The target is an ABM domain-containing protein from Pacificibacter.

Target sequence: MKNIQIVETVTFRSFAGGNPQAVAQASNAMTPFLVRQTGFISRRLPVGDDGIWLDHVQWANMDAAQAAAKAISSAPKAETLLALIDIQSATMRHDTLINAQAT

Starting nanobody, numbered sequentially along the chain: EVQLQESGGGLVQAGGSLRLSCAASGRTFGTYDTGWFRQAPGKEREFVAEIDLFGSSIYYADSVKGRFTISRDNAKNTVYLQMNSLKPEDTAVYYCAAQRLRSDDYDYWGQGTQVTVSS

Every structure and outcome here is a computed prediction, not a laboratory measurement.

The first step changed the nanobody's Phe29 to Ser, in CDR1. Taken alone, this variant may well bind more tightly than the start, and it became the incumbent. The start could not be placed on the target with confidence, whereas the variant could. Ser29 only grazed target Leu82, which hardly explains the gain.

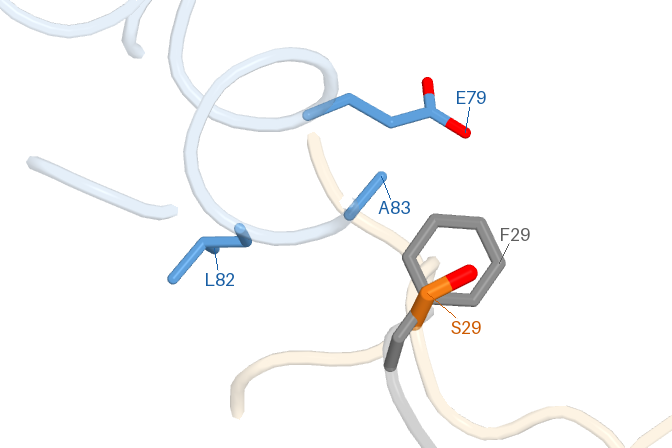
Phe29 to Ser near target Glu79, Leu82 and Ala83, with the old side chain gray, the new one orange and target residues blue. Each close-up shows one of several predicted models, with close polar atoms joined by dashes; the text goes by what most predictions agree on, which may be fewer bonds.

Next came Asp33 to Ile, also in CDR1. What it did, basically, was boost predicted binding sharply, and it was kept. Asp33 had brushed target Lys70 and Ser73, while Ile33 made no lasting contact. The benefit was probably indirect: the binder's Tyr32 now rested on target Ala69, and its Ser57 packed against target Gln66 and hydrogen-bonded to that residue's backbone.

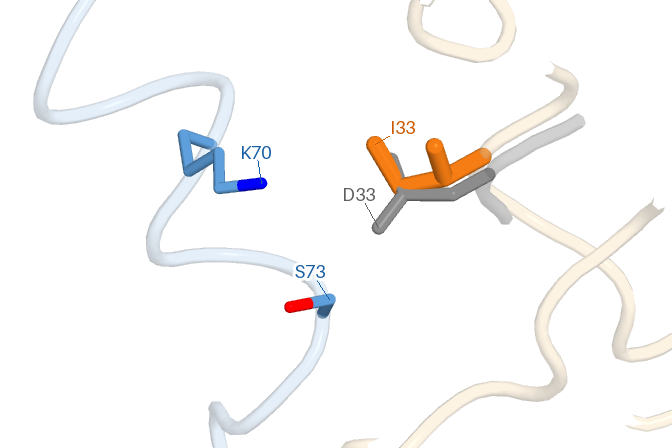
Asp33 to Ile, with target Lys70 and Ser73.

Under Ser57 to Ile, in CDR2, modelled affinity fell steeply, so serine stayed. Isoleucine still lay against target Ala69 and Lys70, but had no hydroxyl to offer the Gln66 backbone. The salt bridge from binder Glu50 to target Lys70 also went, as did the hydrogen bond from binder Ser56 to target Glu8. This spot seems to suit a small polar side chain.

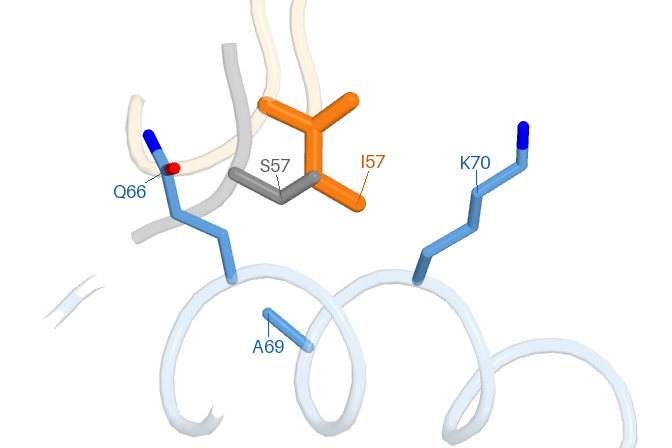
Ser57 to Ile, with target Gln66, Ala69 and Lys70.

Step four tried Leu53 to Ile in CDR2. On its own, this variant may well bind far less tightly than the incumbent, and it was dropped. Both side chains packed on target Ile87. Binder Arg102 picked up target Pro76, but Ser56 lost target Glu8 and Ser57 stopped packing on target Gln66, suggesting that the loop had shifted.

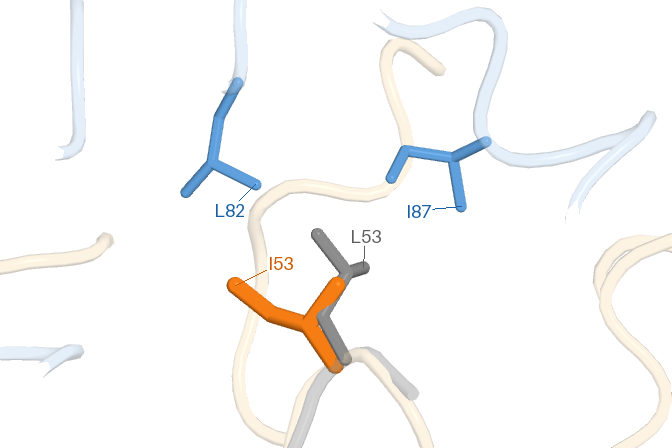
Leu53 to Ile, with target Leu82 and Ile87.

Step five combined Tyr32 to Ser, Ser56 to Thr, Ile58 to Phe and Tyr59 to Val. Their net effect was to reduce predicted binding, and none was kept. Tyr32 had hydrogen-bonded to the target's Ala69 backbone and covered Ala69, Ile72, Ser73 and Leu82; serine reached only Ser73. Phe58 lost the backbone hydrogen bond to target Gln66, and Val59 gave up tyrosine's packing on Gln66 and Lys70. Thr56 traded target Glu8 for Gln66, Ala69 and His94, apparently too little compensation.

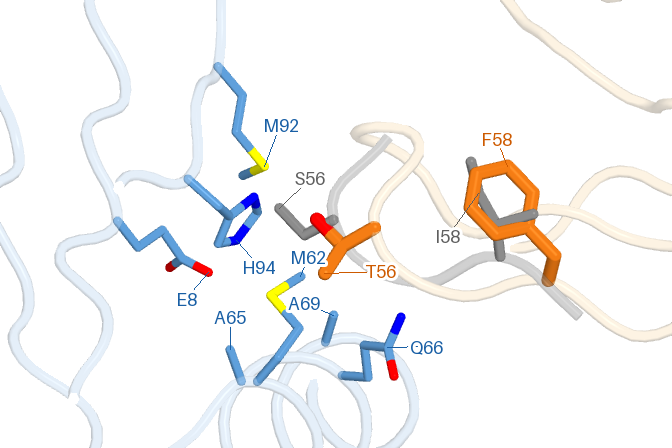
Ser56 to Thr and Ile58 to Phe, with target Glu8, Gln66, Ala69 and His94 among the residues drawn.

With Asp52 to Ile, Leu53 to Trp, Phe54 to Met and Leu101 to Trp, computed affinity held about steady, and the incumbent stood. Ile52 settled on target Ala69 and Lys70, and both tryptophans spread over more of the target's hydrophobic surface around Leu82. Met54, however, lost target Val10 and Leu82, and Ser57 slipped off target Ala69 and Lys70. Gains and losses may have cancelled.

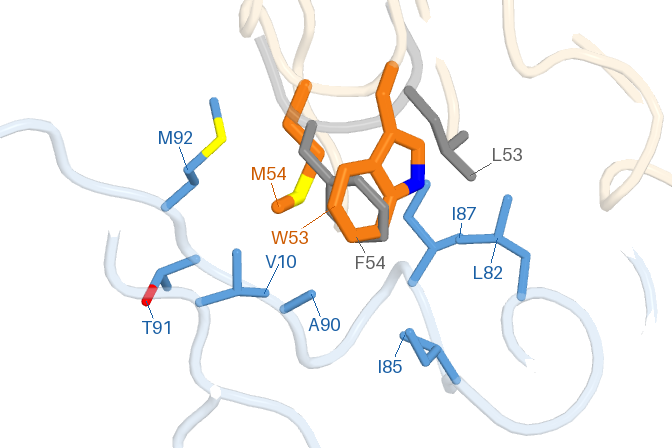
Phe54 to Met and Leu53 to Trp, with target residues including Val10, Leu82, Ile87 and Met92.

Step seven changed Phe54 to Ile in CDR2. By itself, this variant may well bind far more weakly, and it was discarded. The phenyl ring had occupied a hydrophobic patch of target Val10, Leu82, Ile87, Ala90 and Met92; with isoleucine, no reliable binding position emerged. Branching next to the backbone may fit poorly here.

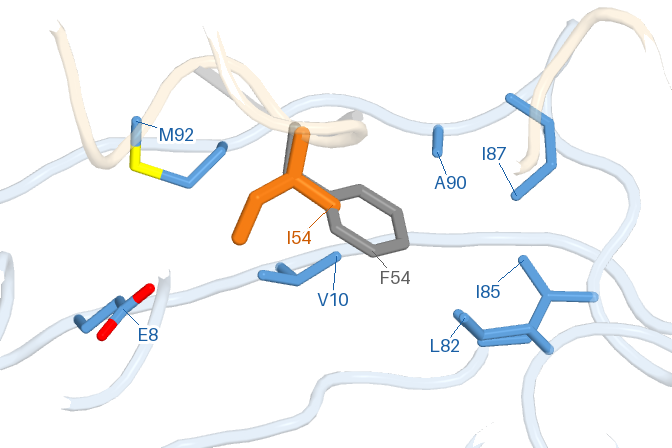
Phe54 to Ile, laid onto the earlier design's pose, with target residues including Val10, Leu82, Ile87 and Met92.

Step eight brought Gly30 to Ser, Thr31 to Ile and, again, Leu53 to Ile. What the trio did was raise predicted binding, making a new incumbent. Ile53 now packed on target Leu82 as well as Ile87, while positions 30 and 31 had no steady target contact before or after. Since Ile53 alone had fared badly, the CDR1 mutations probably mattered, perhaps by altering how the loops sat together.

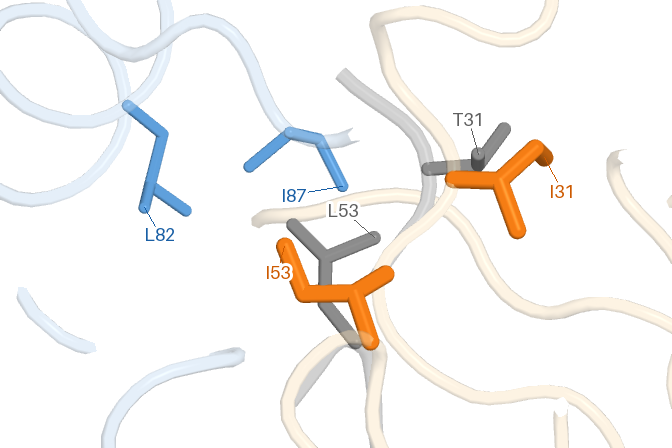
Leu53 to Ile and Thr31 to Ile, with target Leu82 and Ile87.

Under Ile53 to Leu, Ser57 to Glu, Tyr59 to Phe and Leu101 to Val, expected affinity plunged, and the set was rejected. The variant could not be docked with confidence. It had replaced Ser57's hydrogen-bonding hydroxyl with a larger, charged group and shortened CDR3's Leu101, which had lain on target Ser73, Glu79 and Leu82. No single mutation can be blamed.

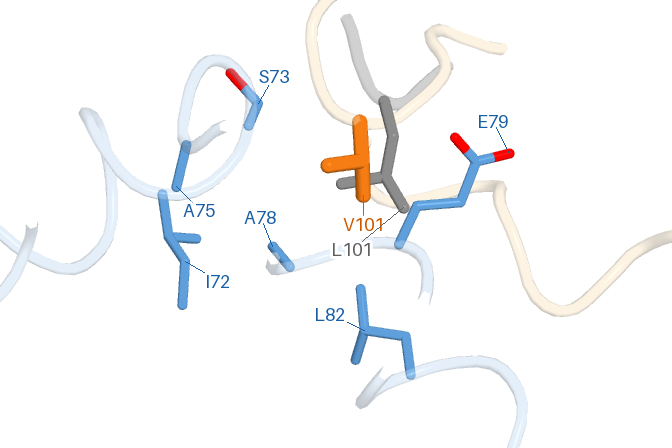
Leu101 to Val, with target residues including Ile72, Ser73, Glu79 and Leu82.

Step ten made Asp52 to Asn and Phe54 to Leu in CDR2, with Arg100 to Val and Asp105 to Arg in CDR3. Taken together, these may well tighten binding, and all were carried forward. The new side chains did little directly: Asn52 and Val100 skimmed the target, Arg105 had no steady contact, and Leu54 retained only target Val10. The gain may instead have come from their neighbors. Binder Arg102 formed a salt bridge with target Glu79, Tyr59 hydrogen-bonded to the target's Ala67 backbone, and Ser56 packed on target Met92 while releasing Glu8.

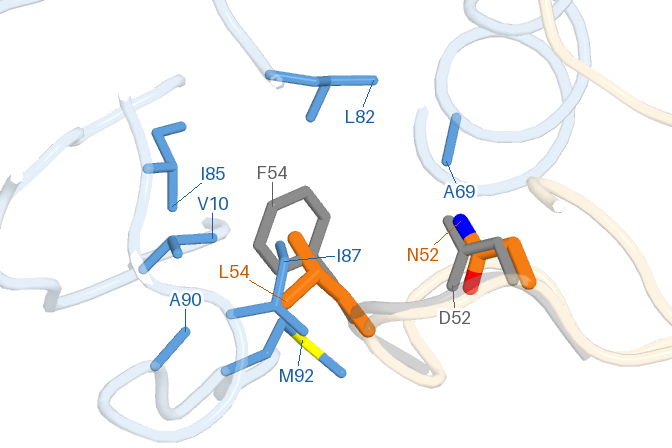
Phe54 to Leu and Asp52 to Asn, with target residues including Val10, Ala69, Leu82 and Met92.

Then came Tyr59 to Phe, in CDR2. What this did, in short, was lower predicted binding, so tyrosine remained. The ring still packed on target Gln66 and Lys70, but the hydrogen bond to the Ala67 backbone left with the hydroxyl. That bond seems to have been worth more than a new one between the binder's Ala75 backbone and target Gln88.

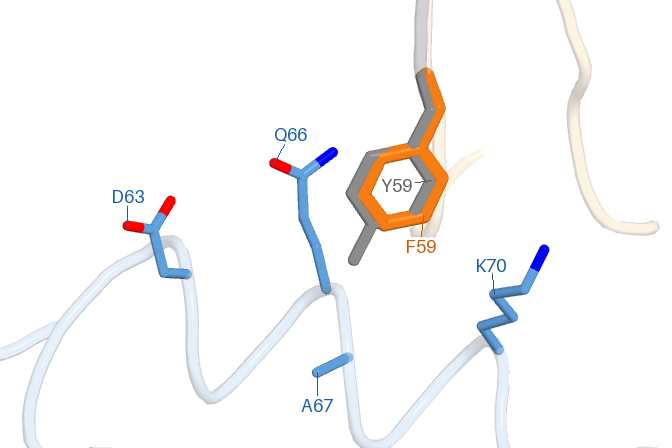
Tyr59 to Phe, with target Asp63, Gln66, Ala67 and Lys70.

Under Ile58 to Thr, next door, modelled affinity dropped sharply, and the incumbent was retained. Threonine kept the backbone hydrogen bond to target Gln66 and added another through its side chain. But Ser57 came off target Lys70, and Tyr59 lost its hold on target Gln66 and Ala67. The extra bond may have pulled its neighbors out of place.

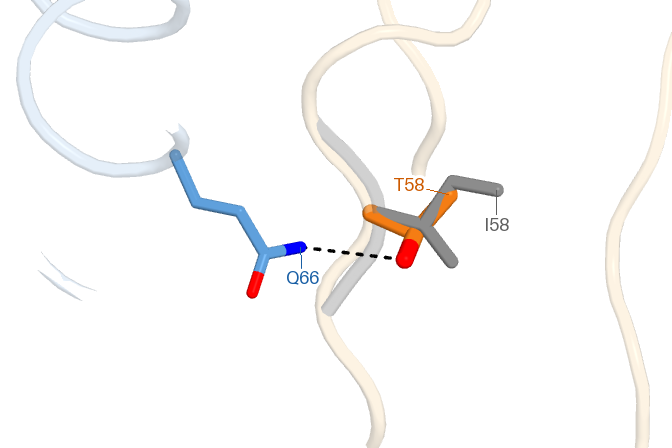
Ile58 to Thr, with target Gln66.

Step thirteen joined Asn52 to Trp, Tyr59 to Gly and Ser103 to Asp. This variant may well bind much less tightly, and it went no further. Trp52 packed on target Lys70, but Gly59 lost all of tyrosine's contacts and Asp103 lost serine's light touch on target Ser73 and Ser74. Glu50's salt bridge and Ser57's hydrogen bond vanished too, suggesting a loosened grip on the target helix.

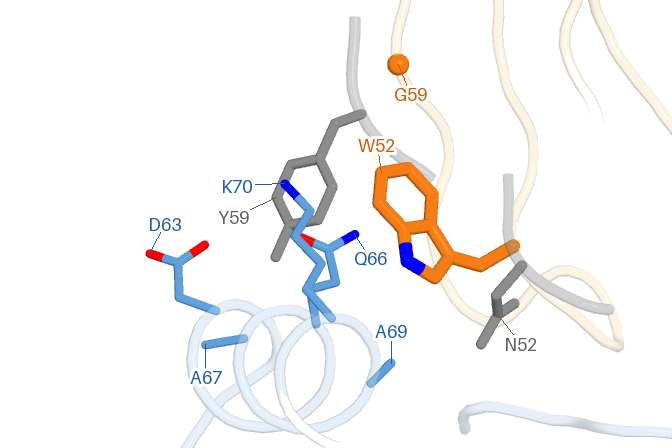
Tyr59 to Gly and Asn52 to Trp, with target Asp63, Gln66, Ala67, Ala69 and Lys70.

Step fourteen combined Tyr32 to Lys, Ile58 to Phe and Tyr59 to Phe. What they did was cut predicted binding heavily, and none survived. Lys32 merely brushed target Ser73 and Ser74, a flexible charged chain apparently being a poor substitute for the broad ring. Phe58 lost the hydrogen bond to target Gln66, and Phe59 held only target Lys70.

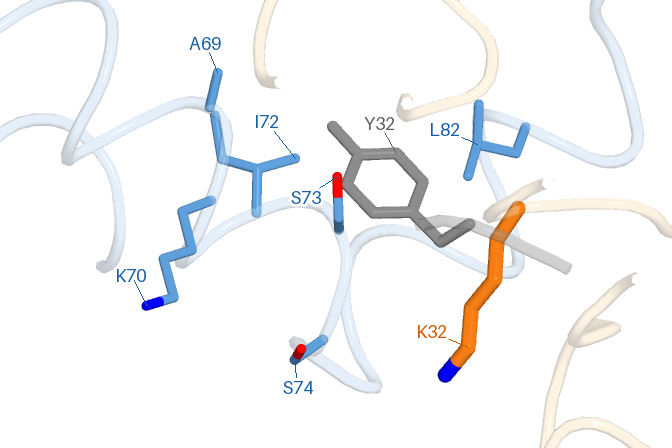
Tyr32 to Lys, with target residues including Ala69, Ile72, Ser73 and Leu82.

With Tyr32 to Asn, Leu101 to Met and Ser103 to Arg, computed affinity fell a long way, leaving the incumbent in place. No dependable complex was predicted. Losing Tyr32's ring is a plausible cause, though the CDR3 mutations were not tested separately.

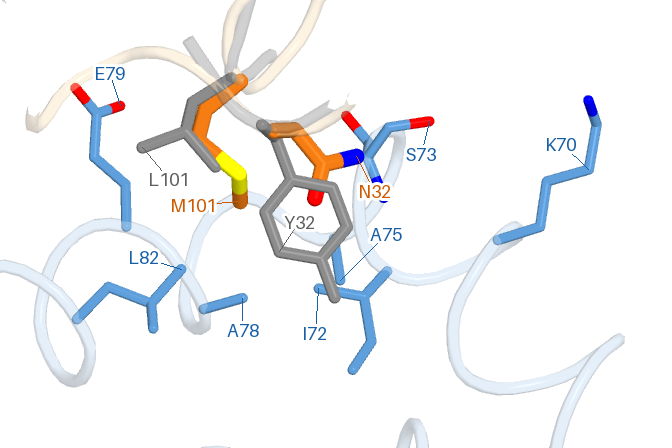
Leu101 to Met and Tyr32 to Asn, with target residues including Ile72, Ser73, Glu79 and Leu82.

Step sixteen tried Glu50 to Pro, Ile53 to Gly, Ile58 to Gly and Leu101 to Tyr. This variant may well bind far more weakly, and it was set aside. Its placement was uncertain, leaving no contacts to compare. It removed the charge paired with target Lys70 and the side chain resting on target Ile87, and proline and glycine may also have disturbed CDR2's shape.

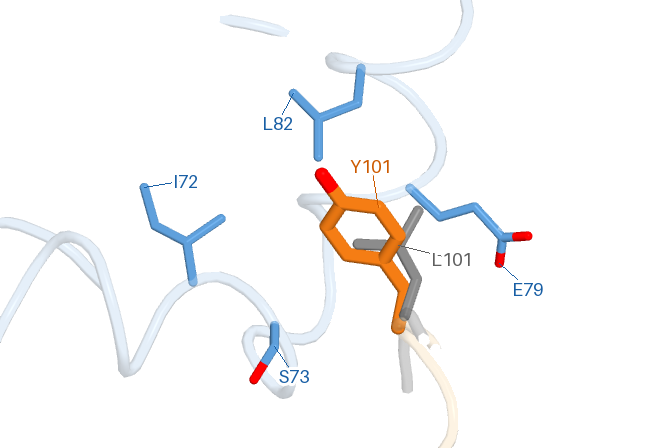
Leu101 to Tyr, laid onto the earlier design's pose, with target Ile72, Ser73, Glu79 and Leu82.

The best design came from step ten, with a confidently modelled interface and far stronger predicted binding than the start. It carried Ser29, Ser30, Ile31, Ile33, Asn52, Ile53, Leu54, Val100 and Arg105.

Final sequence: EVQLQESGGGLVQAGGSLRLSCAASGRTSSIYITGWFRQAPGKEREFVAEINILGSSIYYADSVKGRFTISRDNAKNTVYLQMNSLKPEDTAVYYCAAQVLRSDRYDYWGQGTQVTVSS

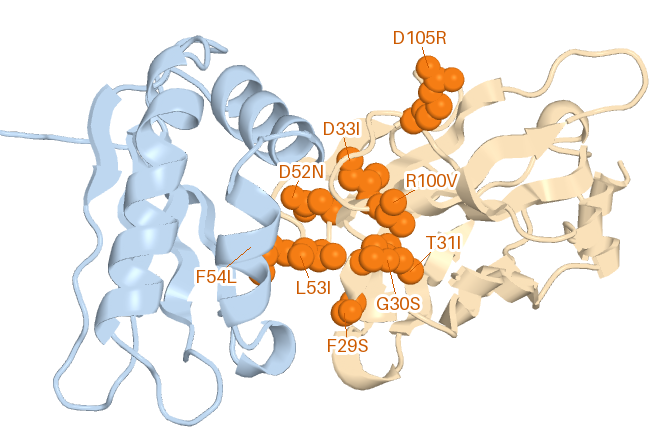
The final complex, with the target pale blue, the binder pale orange and side chains that differ from the start as orange spheres.

The predictions favor a binder that grips the target's helical stretch from Gln66 to Ser73, largely by hydrogen-bonding to its backbone. That means a small hydroxyl-bearing residue at binder position 57 for Gln66, tyrosine at 59 for Ala67, and tyrosine at 32 for Ala69, its ring also covering Ile72 and Leu82. Ile58 and Ile33 complete that grip. Binder Glu50 and Arg102 supply opposite charges for target Lys70 and Glu79, while hydrophobic side chains at 53, 54 and 101 meet target Ile87, Val10 and Leu82, respectively.

The models disfavor isoleucine at binder positions 54 or 57, threonine at 58 and removing the hydroxyl at 59. Every combination that replaced Tyr32 also fared worse. Extra bulk or an added hydrogen bond did not guarantee a predicted gain, and Ile53 was favored only in company, so each mutation is best judged by what happens to the contacts around it.